The target is a rhodanese domain-containing protein from Galdieria.

Target sequence: MSVEVVPPKEAQKRVQKEGWKFLDVRTTEEYNQGHPSGSRCIPYMIKEGGEMKPNSSFLSEVRKVFQPSDKILISCQSGRRSSMAAKALKEAGYSQVADVDGGFSKWCSEQLDIEK

Starting nanobody binder, numbered sequentially: EVQLVESGGGLVQAGDSLRLSCTASGRISSDDAMAWFRQAPGKEREFVSVIALSNGRTDYADSVRGRFSISADSAKNTVYLQMNSLKPEDTAVYYCAVADLGDGEITRYPVLYQHWGQGTQVTVSS

Structure prediction before any mutation:
């Protein structure tokens, strides 16, 4: 099951003009230091005891905020965490999922809108 | 796509040393962590060591702490595992893995590693 990968400028357009919702799967700490405008944070991995661990609540937290019929853009810092998260959402029945190429790093390098 | 190639395995005597290498090709970032895991016959794959590429932070399984040392050469996209004072219990296939966890972060959890090598056999005879 493949996940569409889109450039940051297309992702911003989809959020602003095409009704896509935006999920940032980085840690809460990363998100609070700056994130794409319009995104909501649900971490795919959590930091405990000095190491990263699976967030066992990831899907349950997504279900509280996102319906399976929603159009969802997913982003992380560089693209690999969001690729894993997008696959998990597709397997859980979220049919319209796209991954932001290059994550927040590329988002910033293209000078797109950020919030804190 | 990232590809990982391990080398340096072999047959050695107890007490000997070996150095394993893992070379990554494709998109590797300084934000990545690279790790060694091992799997002995009939056992689950277990964590051995990890290094965060951005800051050199490391961790080791208790069973190898003080005997094994992980290091990285970012110019060569290569991670090394120096294995000293080898024991028959270290006999396993050793796998290299890479994960994007965030800058300077590490993990012992194999499920969080996105790419894996094919493995290299280490056999330690008594």
């Amino acid at each position: 099951m493949s996940v569409e990968v889109v450039p940051p400028k297309e992702a911003q357009k989809r959020v602003q003009k095409e009704g896509w919702k935006f999920l940032d799967v980085r840690t809460t700490e990363e998100y609070n230091q700056g994130h794409p405008s319009g995104s909501r944070c649900i971490p795919y991995m959590i930091k405990e005891g000095g190491e990263m661990k699976p967030n066992s609540s990831f899907l349950s937290e997504v279900r509280k905020v996102f319906q399976p019929s929603d159009k969802i853009l997913i982003s992380c810092q560089s693209g690999r965490r969001s690729s894993m998260a997008a696959k998990a959402l597709k397997e859980a029945g979220y049919s319209q999922v796209a991954d932001v190429d290059g994550g927040f790093s590329k988002w910033c390098s293209e000078q797109l809108d950020i919030e804190k | 796509e990232v590809q990982l190639v391990e080398s340096g395995g072999g047959l050695v005597q107890a007490g000997d040393s070996l150095r394993l290498s893992c070379t990554a090709s494709g998109r590797i970032s300084s934000d990545d962590a690279m790790a060694w895991f091992r799997q002995a016959p009939g056992k689950e794959r277990e964590f051995v060591s990890v290094i965060a590429l951005s800051n050199g932070r490391t961790d080791y399984a208790d069973s190898v702490r003080g005997r094994f040392s992980i290091s990285a050469d970012s110019a060569k996209n290569t991670v090394y595992l120096q294995m000293n004072s080898l024991k028959p219990e270290d006999t396993a296939v050793y796998y290299c893995a890479v994960a994007d966890l965030g800058d300077g972060e590490i993990t012992r959890y194999p499920v969080l590693y996105q790419h894996w090598g094919q493995g290299t056999q280490v056999t330690v005879s008594s």

Every structure and outcome here reflects how a prediction model sees the interface, not a laboratory measurement.

## Round 1

Problem: Binder Glu105, in CDR3, salt-bridges target Lys47 and packs against it and Met52. What does Glu105→Arg do?

Solution: It is predicted to be severely damaging. No reliable pose emerges, probably because charge reversal turns attraction to Lys47 into repulsion.

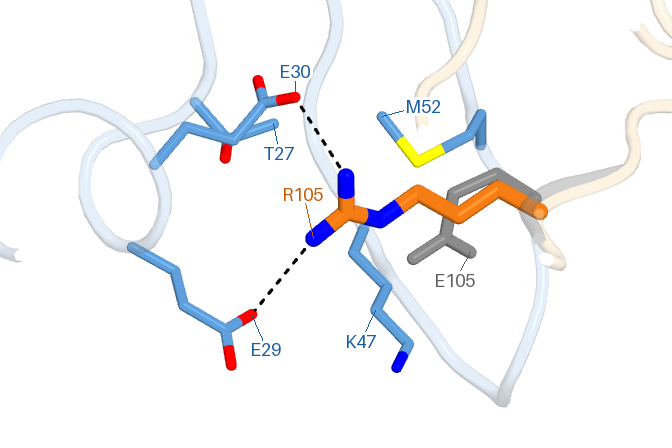
Glu105→Arg near Glu30, Lys47 and Met52, with the old side chain gray, the new orange and target residues blue. Throughout, dashed lines are the polar contacts of just the one model drawn; the text goes by what most predictions agree on, which may be fewer bonds.

## Round 2

Problem: In CDR3, Leu101 rests on target Met45 and Met52, while Ile106 hydrogen-bonds to Met52, backbone to backbone. How does Leu101→Lys/Ile106→Ala fare?

Solution: The pair is predicted to be highly damaging, leaving placement uncertain. Lysine may suit the greasy methionines poorly, though alanine could share the blame.

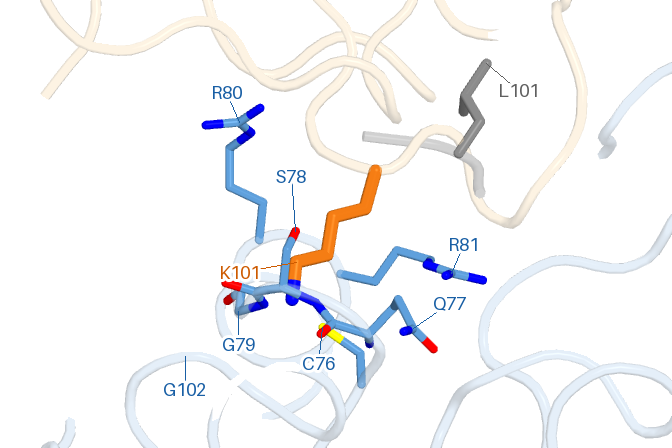
Leu101→Lys overlaid on the earlier pose, near target Cys76 through Arg81.

## Round 3

Problem: Asp31, in CDR1, has no stable target contact; CDR3's Tyr109 lies against target Glu51, Lys53 and Pro54. What follows from Asp31→Gln/Tyr109→Phe?

Solution: These mutations are predicted to be tolerated, and the incumbent stays. Gln31 reaches target Gln77, and Phe109 keeps all three contacts, suggesting the hydroxyl is dispensable.

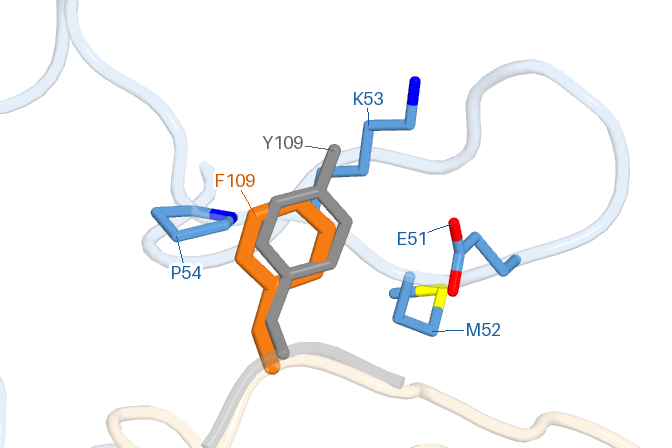
Tyr109→Phe beside target Glu51, Lys53 and Pro54.

## Round 4

Problem: In CDR3, Thr107 packs against target Met52 and hydrogen-bonds to its backbone; Gln114 touches target Arg80 and Met84. How does Thr107→Ser/Gln114→Asp compare?

Solution: Predicted to be advantageous, this pair enters the incumbent. Ser107 preserves both interactions, while Asp114 keeps Met84 and salt-bridges Arg80. Both shorter side chains seem to fit, but neither the bridge nor either mutation can be credited alone.

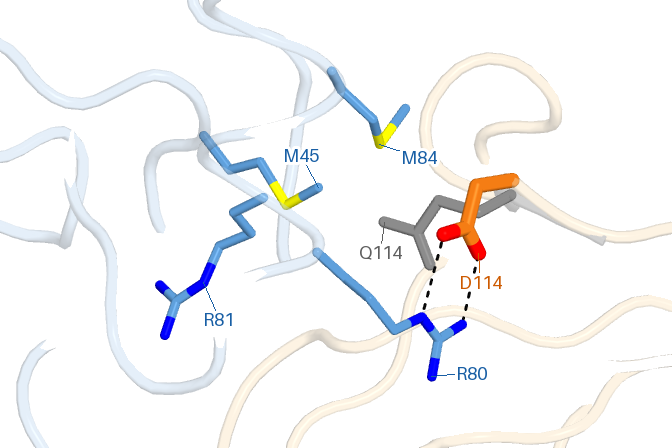
Gln114→Asp beside target Arg80 and Met84.

## Round 5

Problem: Binder Asp31 now grazes target Gln77, and Tyr109 still meets Glu51, Lys53 and Pro54. What about Asp31→Val/Tyr109→His?

Solution: The combination is predicted to be damaging. Val31 brushes Arg80, and His109 loses Glu51. Binder Ser30 gains hydrogen bonds to Arg80, but perhaps too little to offset binder Asp32 losing its salt bridge there.

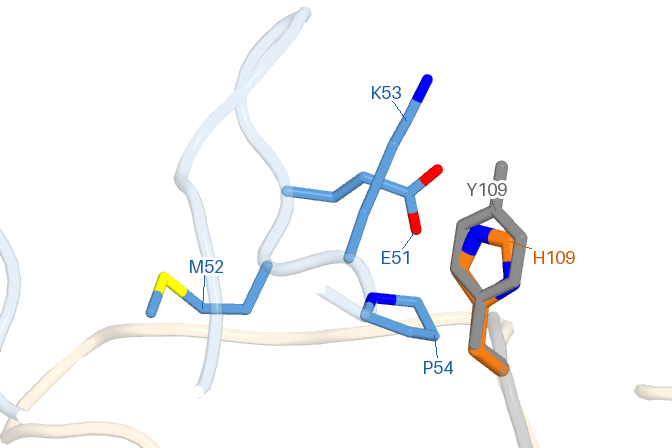
Tyr109→His near target Glu51, Lys53 and Pro54.

## Round 6

Problem: In CDR3, Ala99 skims target Arg80; Arg108 engages target Glu51 through packing, a salt bridge and a backbone hydrogen bond. What does Ala99→Tyr/Arg108→Gly do?

Solution: It is predicted to be severely damaging, with no dependable pose. Tyrosine may crowd the interface, while glycine removes the charge pairing and could loosen the loop.

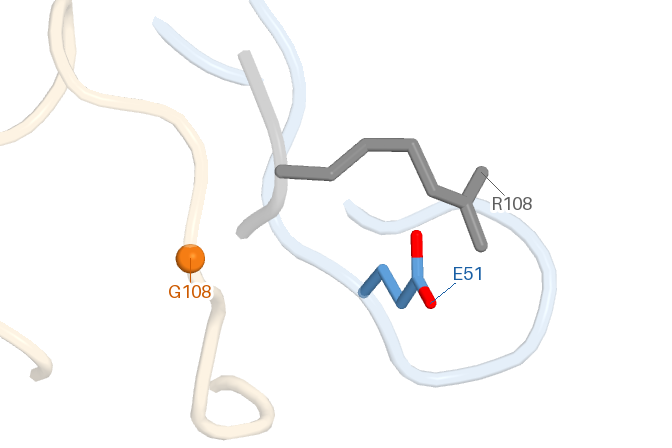
Arg108→Gly beside target Glu51.

## Round 7

Problem: CDR3's Leu112 nestles among target Met45, Met52, Lys53 and Pro54. How does Leu112→Phe fare?

Solution: This mutation is predicted to be damaging. Phe112 keeps all four partners, but binder Leu101, Tyr109 and Val111 lose packing on Met52, Glu51 and Pro54, respectively. The larger ring probably displaces its neighbors.

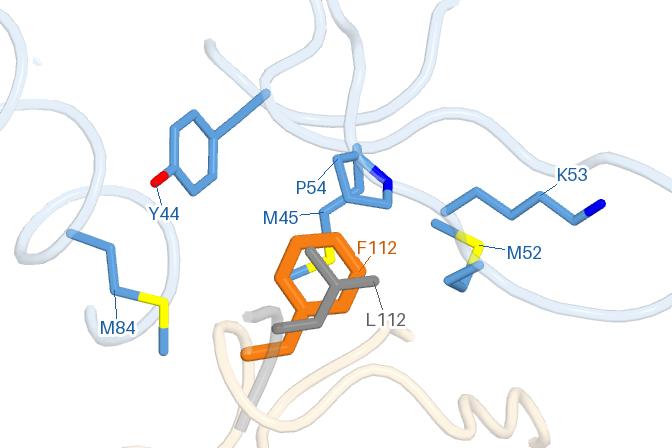
Leu112→Phe among target Met45, Met52, Lys53 and Pro54.

## Round 8

Problem: Binder Glu105 pairs with target Lys47 and touches Met52; Tyr109 covers Glu51, Lys53 and Pro54. What follows from Glu105→Leu/Tyr109→Gln?

Solution: Together they are predicted to be damaging. Leu105 packs against Lys47, Gly50 and Met52 without a salt bridge, and Gln109 retains only Pro54. Binder Ser107 and Arg108 also lose packing, so several losses may add up.

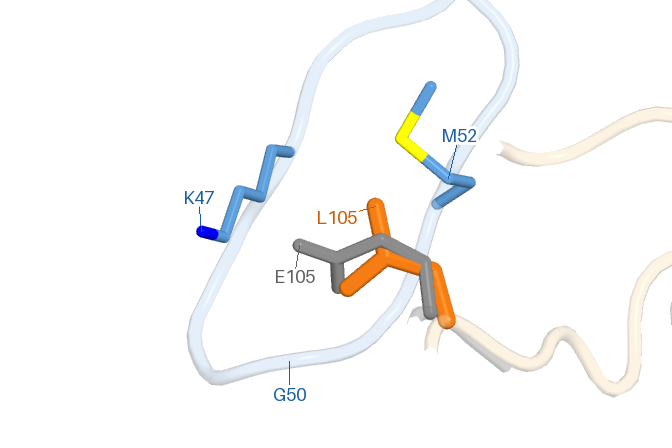
Glu105→Leu near target Lys47, Gly50 and Met52.

## Round 9

Problem: CDR3's Gly102 lightly touches target Glu30 and Arg81; Tyr109 sits on Glu51, Lys53 and Pro54. How does Gly102→Ile/Tyr109→Phe compare?

Solution: The prediction is that it is highly damaging, and no convincing pose forms. Since Phe109 was tolerated in round 3, suspicion falls on isoleucine, which may lack room or restrict the backbone.

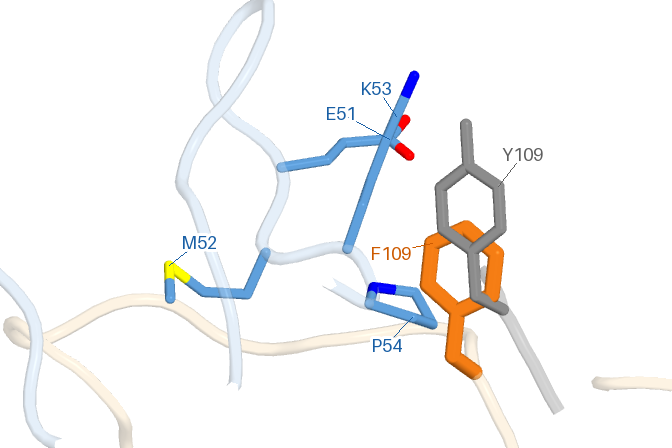
Tyr109→Phe with target Glu51 through Pro54.

## Round 10

Problem: Binder Tyr109 packs against target Glu51, Lys53 and Pro54. What does Tyr109→Glu do alone?

Solution: It is predicted to be advantageous and joins the incumbent. Glu109 gives up Glu51 but keeps the other two and salt-bridges Lys53, the likely benefit. Elsewhere, binder Val2 meets target Arg80 and Asp100 hydrogen-bonds to that residue's backbone, although binder Asp59 approaches the like-charged Glu51.

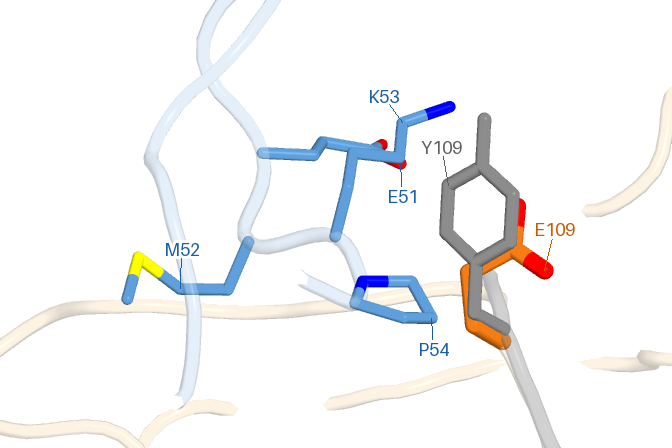
Tyr109→Glu beside target Glu51, Lys53 and Pro54.

## Round 11

Problem: In CDR3, Arg108 packs and salt-bridges with target Glu51, while His115 grazes target Arg80. What about Arg108→Tyr/His115→Trp?

Solution: This pair is predicted to be severely damaging. Tyr108 keeps packing and makes a backbone hydrogen bond to Glu51, but leaves that charge unpaired near binder Glu109. Trp115 leans on Arg80, which loses Val2 and its backbone bond to Asp100. Either disturbance could be responsible.

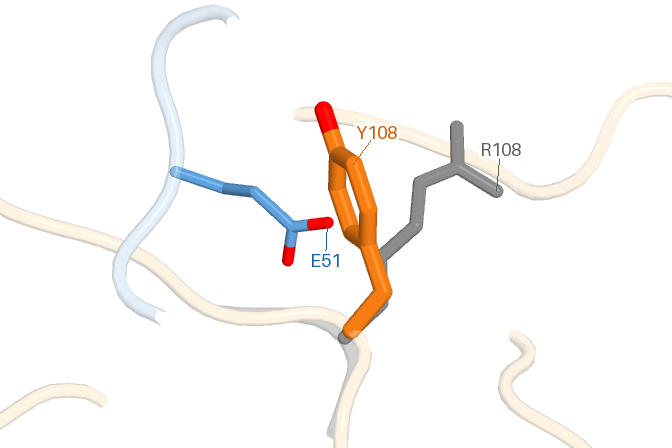
Arg108→Tyr beside target Glu51.

## Round 12

Problem: CDR3's Asp100 hydrogen-bonds to target Ser78 and the backbones of Arg80 and Arg81, also packing on Arg80; Leu101 contacts Met45 and Met52. How does Asp100→Glu/Leu101→Arg fare?

Solution: The mutations are predicted to be highly damaging, with the pose unresolved. Glutamate may overreach those hydrogen bonds, and arginine brings charge to a hydrophobic patch.

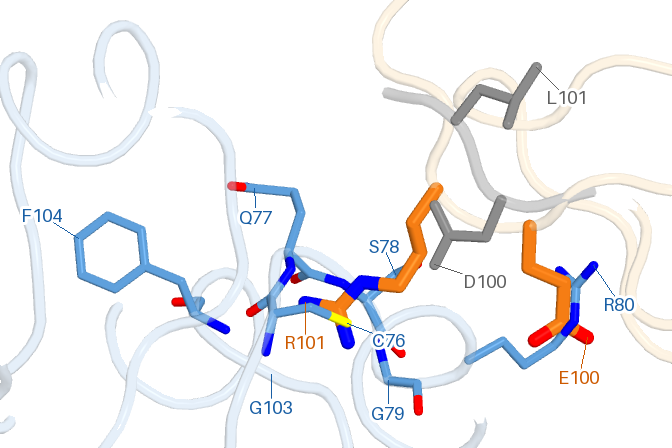
Asp100→Glu/Leu101→Arg overlaid on the earlier pose, near target Cys76 through Arg80.

## Round 13

Problem: Binder Asp114 salt-bridges target Arg80 and touches Met84. What follows from Asp114→Ser?

Solution: Serine is predicted to be tolerated, though the incumbent keeps aspartate. Ser114 retains only Met84. Binder Val2 leaves Arg80, and Asp100 trades its bonds to the target backbone for packing on Arg81; binder Asp31 meets Gln77 and nears the like-charged Glu30. The salt bridge therefore appears dispensable.

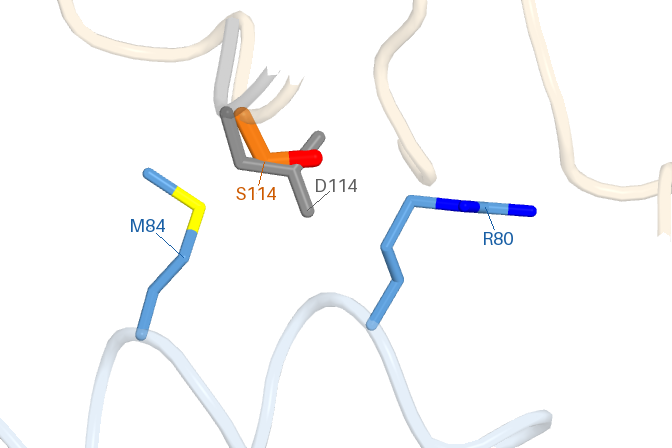
Asp114→Ser beside target Arg80 and Met84.

## Round 14

Problem: Binder Ala99 makes only glancing contact with target Arg80. How does Ala99→Ser compare?

Solution: It is predicted to be severely damaging. Ser99 brushes Met45, Arg80 and Met84, while the Val2 contact and Asp100's bonds to the target backbone disappear. Round 13 tolerated those same losses, so contacts alone do not explain this; perhaps the site accepts neither added bulk nor polarity.

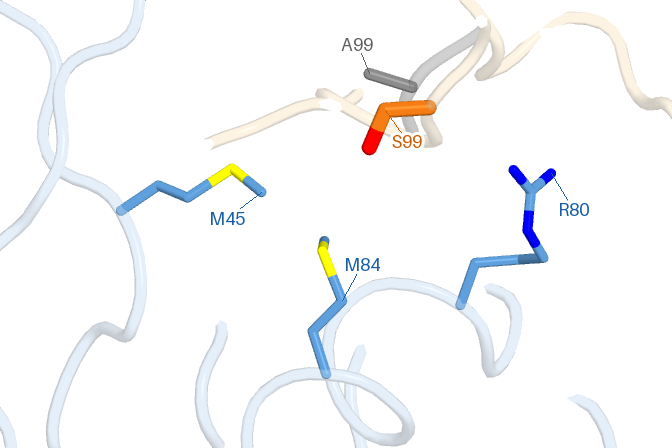
Ala99→Ser near target Met45, Arg80 and Met84.

## Round 15

Problem: Binder Asp100 hydrogen-bonds to target Ser78 and the Arg80 and Arg81 backbones. What does Asp100→Tyr do?

Solution: Tyrosine is predicted to be highly damaging. It packs against Gln77, Arg80 and Arg81 but makes none of those bonds, and binder Val2 loses Arg80. A ring apparently cannot replace a compact carboxylate in this positively charged site.

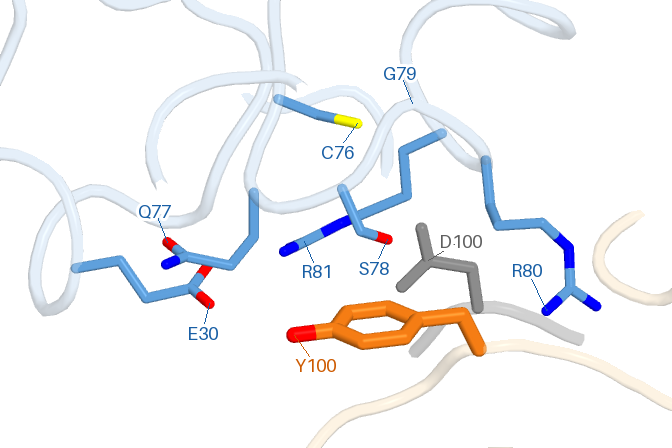
Asp100→Tyr near target Gln77, Ser78, Arg80 and Arg81.

## Round 16

Problem: Binder Gly102 skims target Glu30 and Arg81, and Ile106 shares a backbone hydrogen bond with Met52. What about Gly102→Lys/Ile106→Phe?

Solution: Predicted to be severely damaging, the pair yields no trustworthy pose. As in round 9, replacing glycine may crowd or strain the loop, though phenylalanine could contribute.

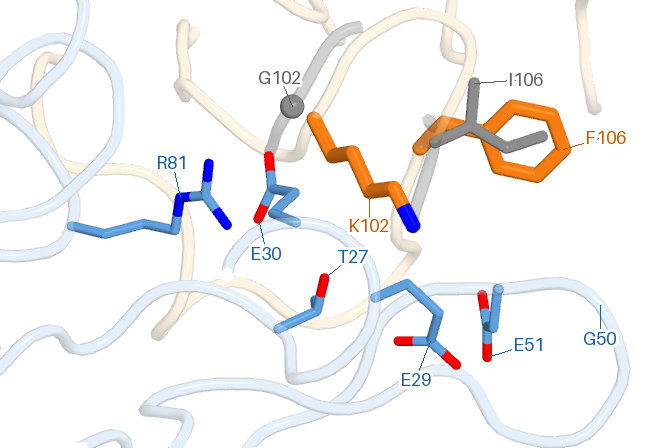
Gly102→Lys/Ile106→Phe near target Glu30, Glu51 and Arg81.

## Round 17

Problem: Binder Leu112 contacts target Met45, Met52, Lys53 and Pro54; Asp114 engages Arg80 and Met84. How does Leu112→Asp/Asp114→Ile fare?

Solution: The result is predicted to be highly damaging, with no settled placement. Because position 114 could spare its charge in round 13, burying aspartate among the methionines is the likelier cause, though isoleucine is untested alone.

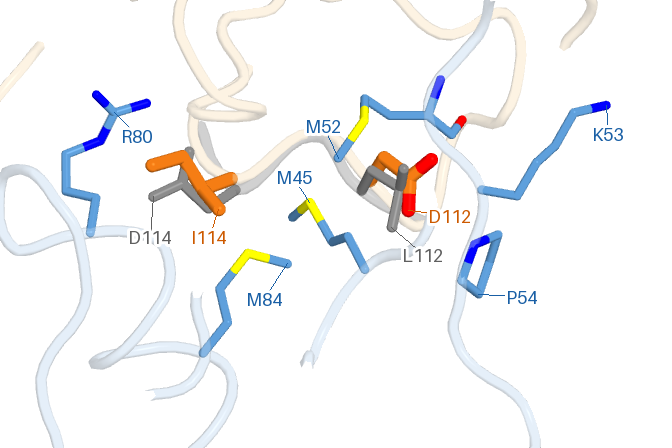
Leu112→Asp/Asp114→Ile overlaid on the earlier pose, near target Met45, Met52, Arg80 and Met84.

## The final design

The best design is the round 10 incumbent, carrying Thr107→Ser/Tyr109→Glu/Gln114→Asp. It is predicted to be far better than the start, with a confidently modelled interface.

Final sequence: EVQLVESGGGLVQAGDSLRLSCTASGRISSDDAMAWFRQAPGKEREFVSVIALSNGRTDYADSVRGRFSISADSAKNTVYLQMNSLKPEDTAVYYCAVADLGDGEISREPVLYDHWGQGTQVTVSS

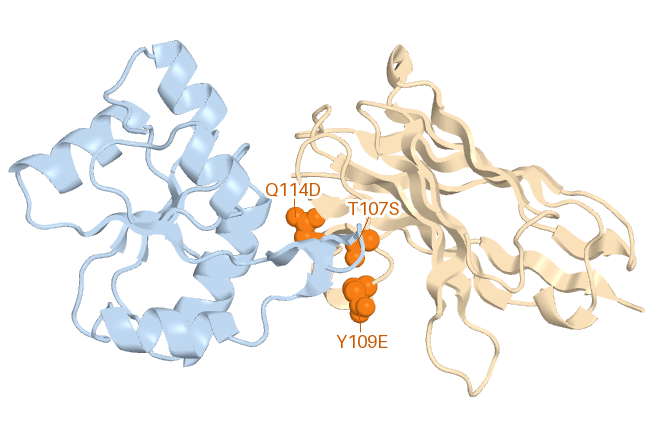
The final complex, with the target pale blue, the binder pale orange and side chains that differ from the start as orange spheres.

## What this target wants

The predictions favor a CDR3 that combines snug hydrophobic packing with matched charges. Binder Leu101 and Leu112 cover target Met45 and Met52, while Ile106 and Ser107 hydrogen-bond to the Met52 backbone. Binder Glu105, Arg108 and Glu109 complement target Lys47, Glu51 and Lys53, respectively. Around target Ser78, Arg80 and Arg81, the favored anchor is binder Asp100, supported by Asp32, with either aspartate or serine at 114.

The predictions argue against reversing the charge at 105, putting a ring at 100 or 112, or replacing even the lightly touching Ala99. Less certainly, because the evidence comes from paired mutations, they discourage charge at 101 or 112, removing Arg108 and enlarging Gly102.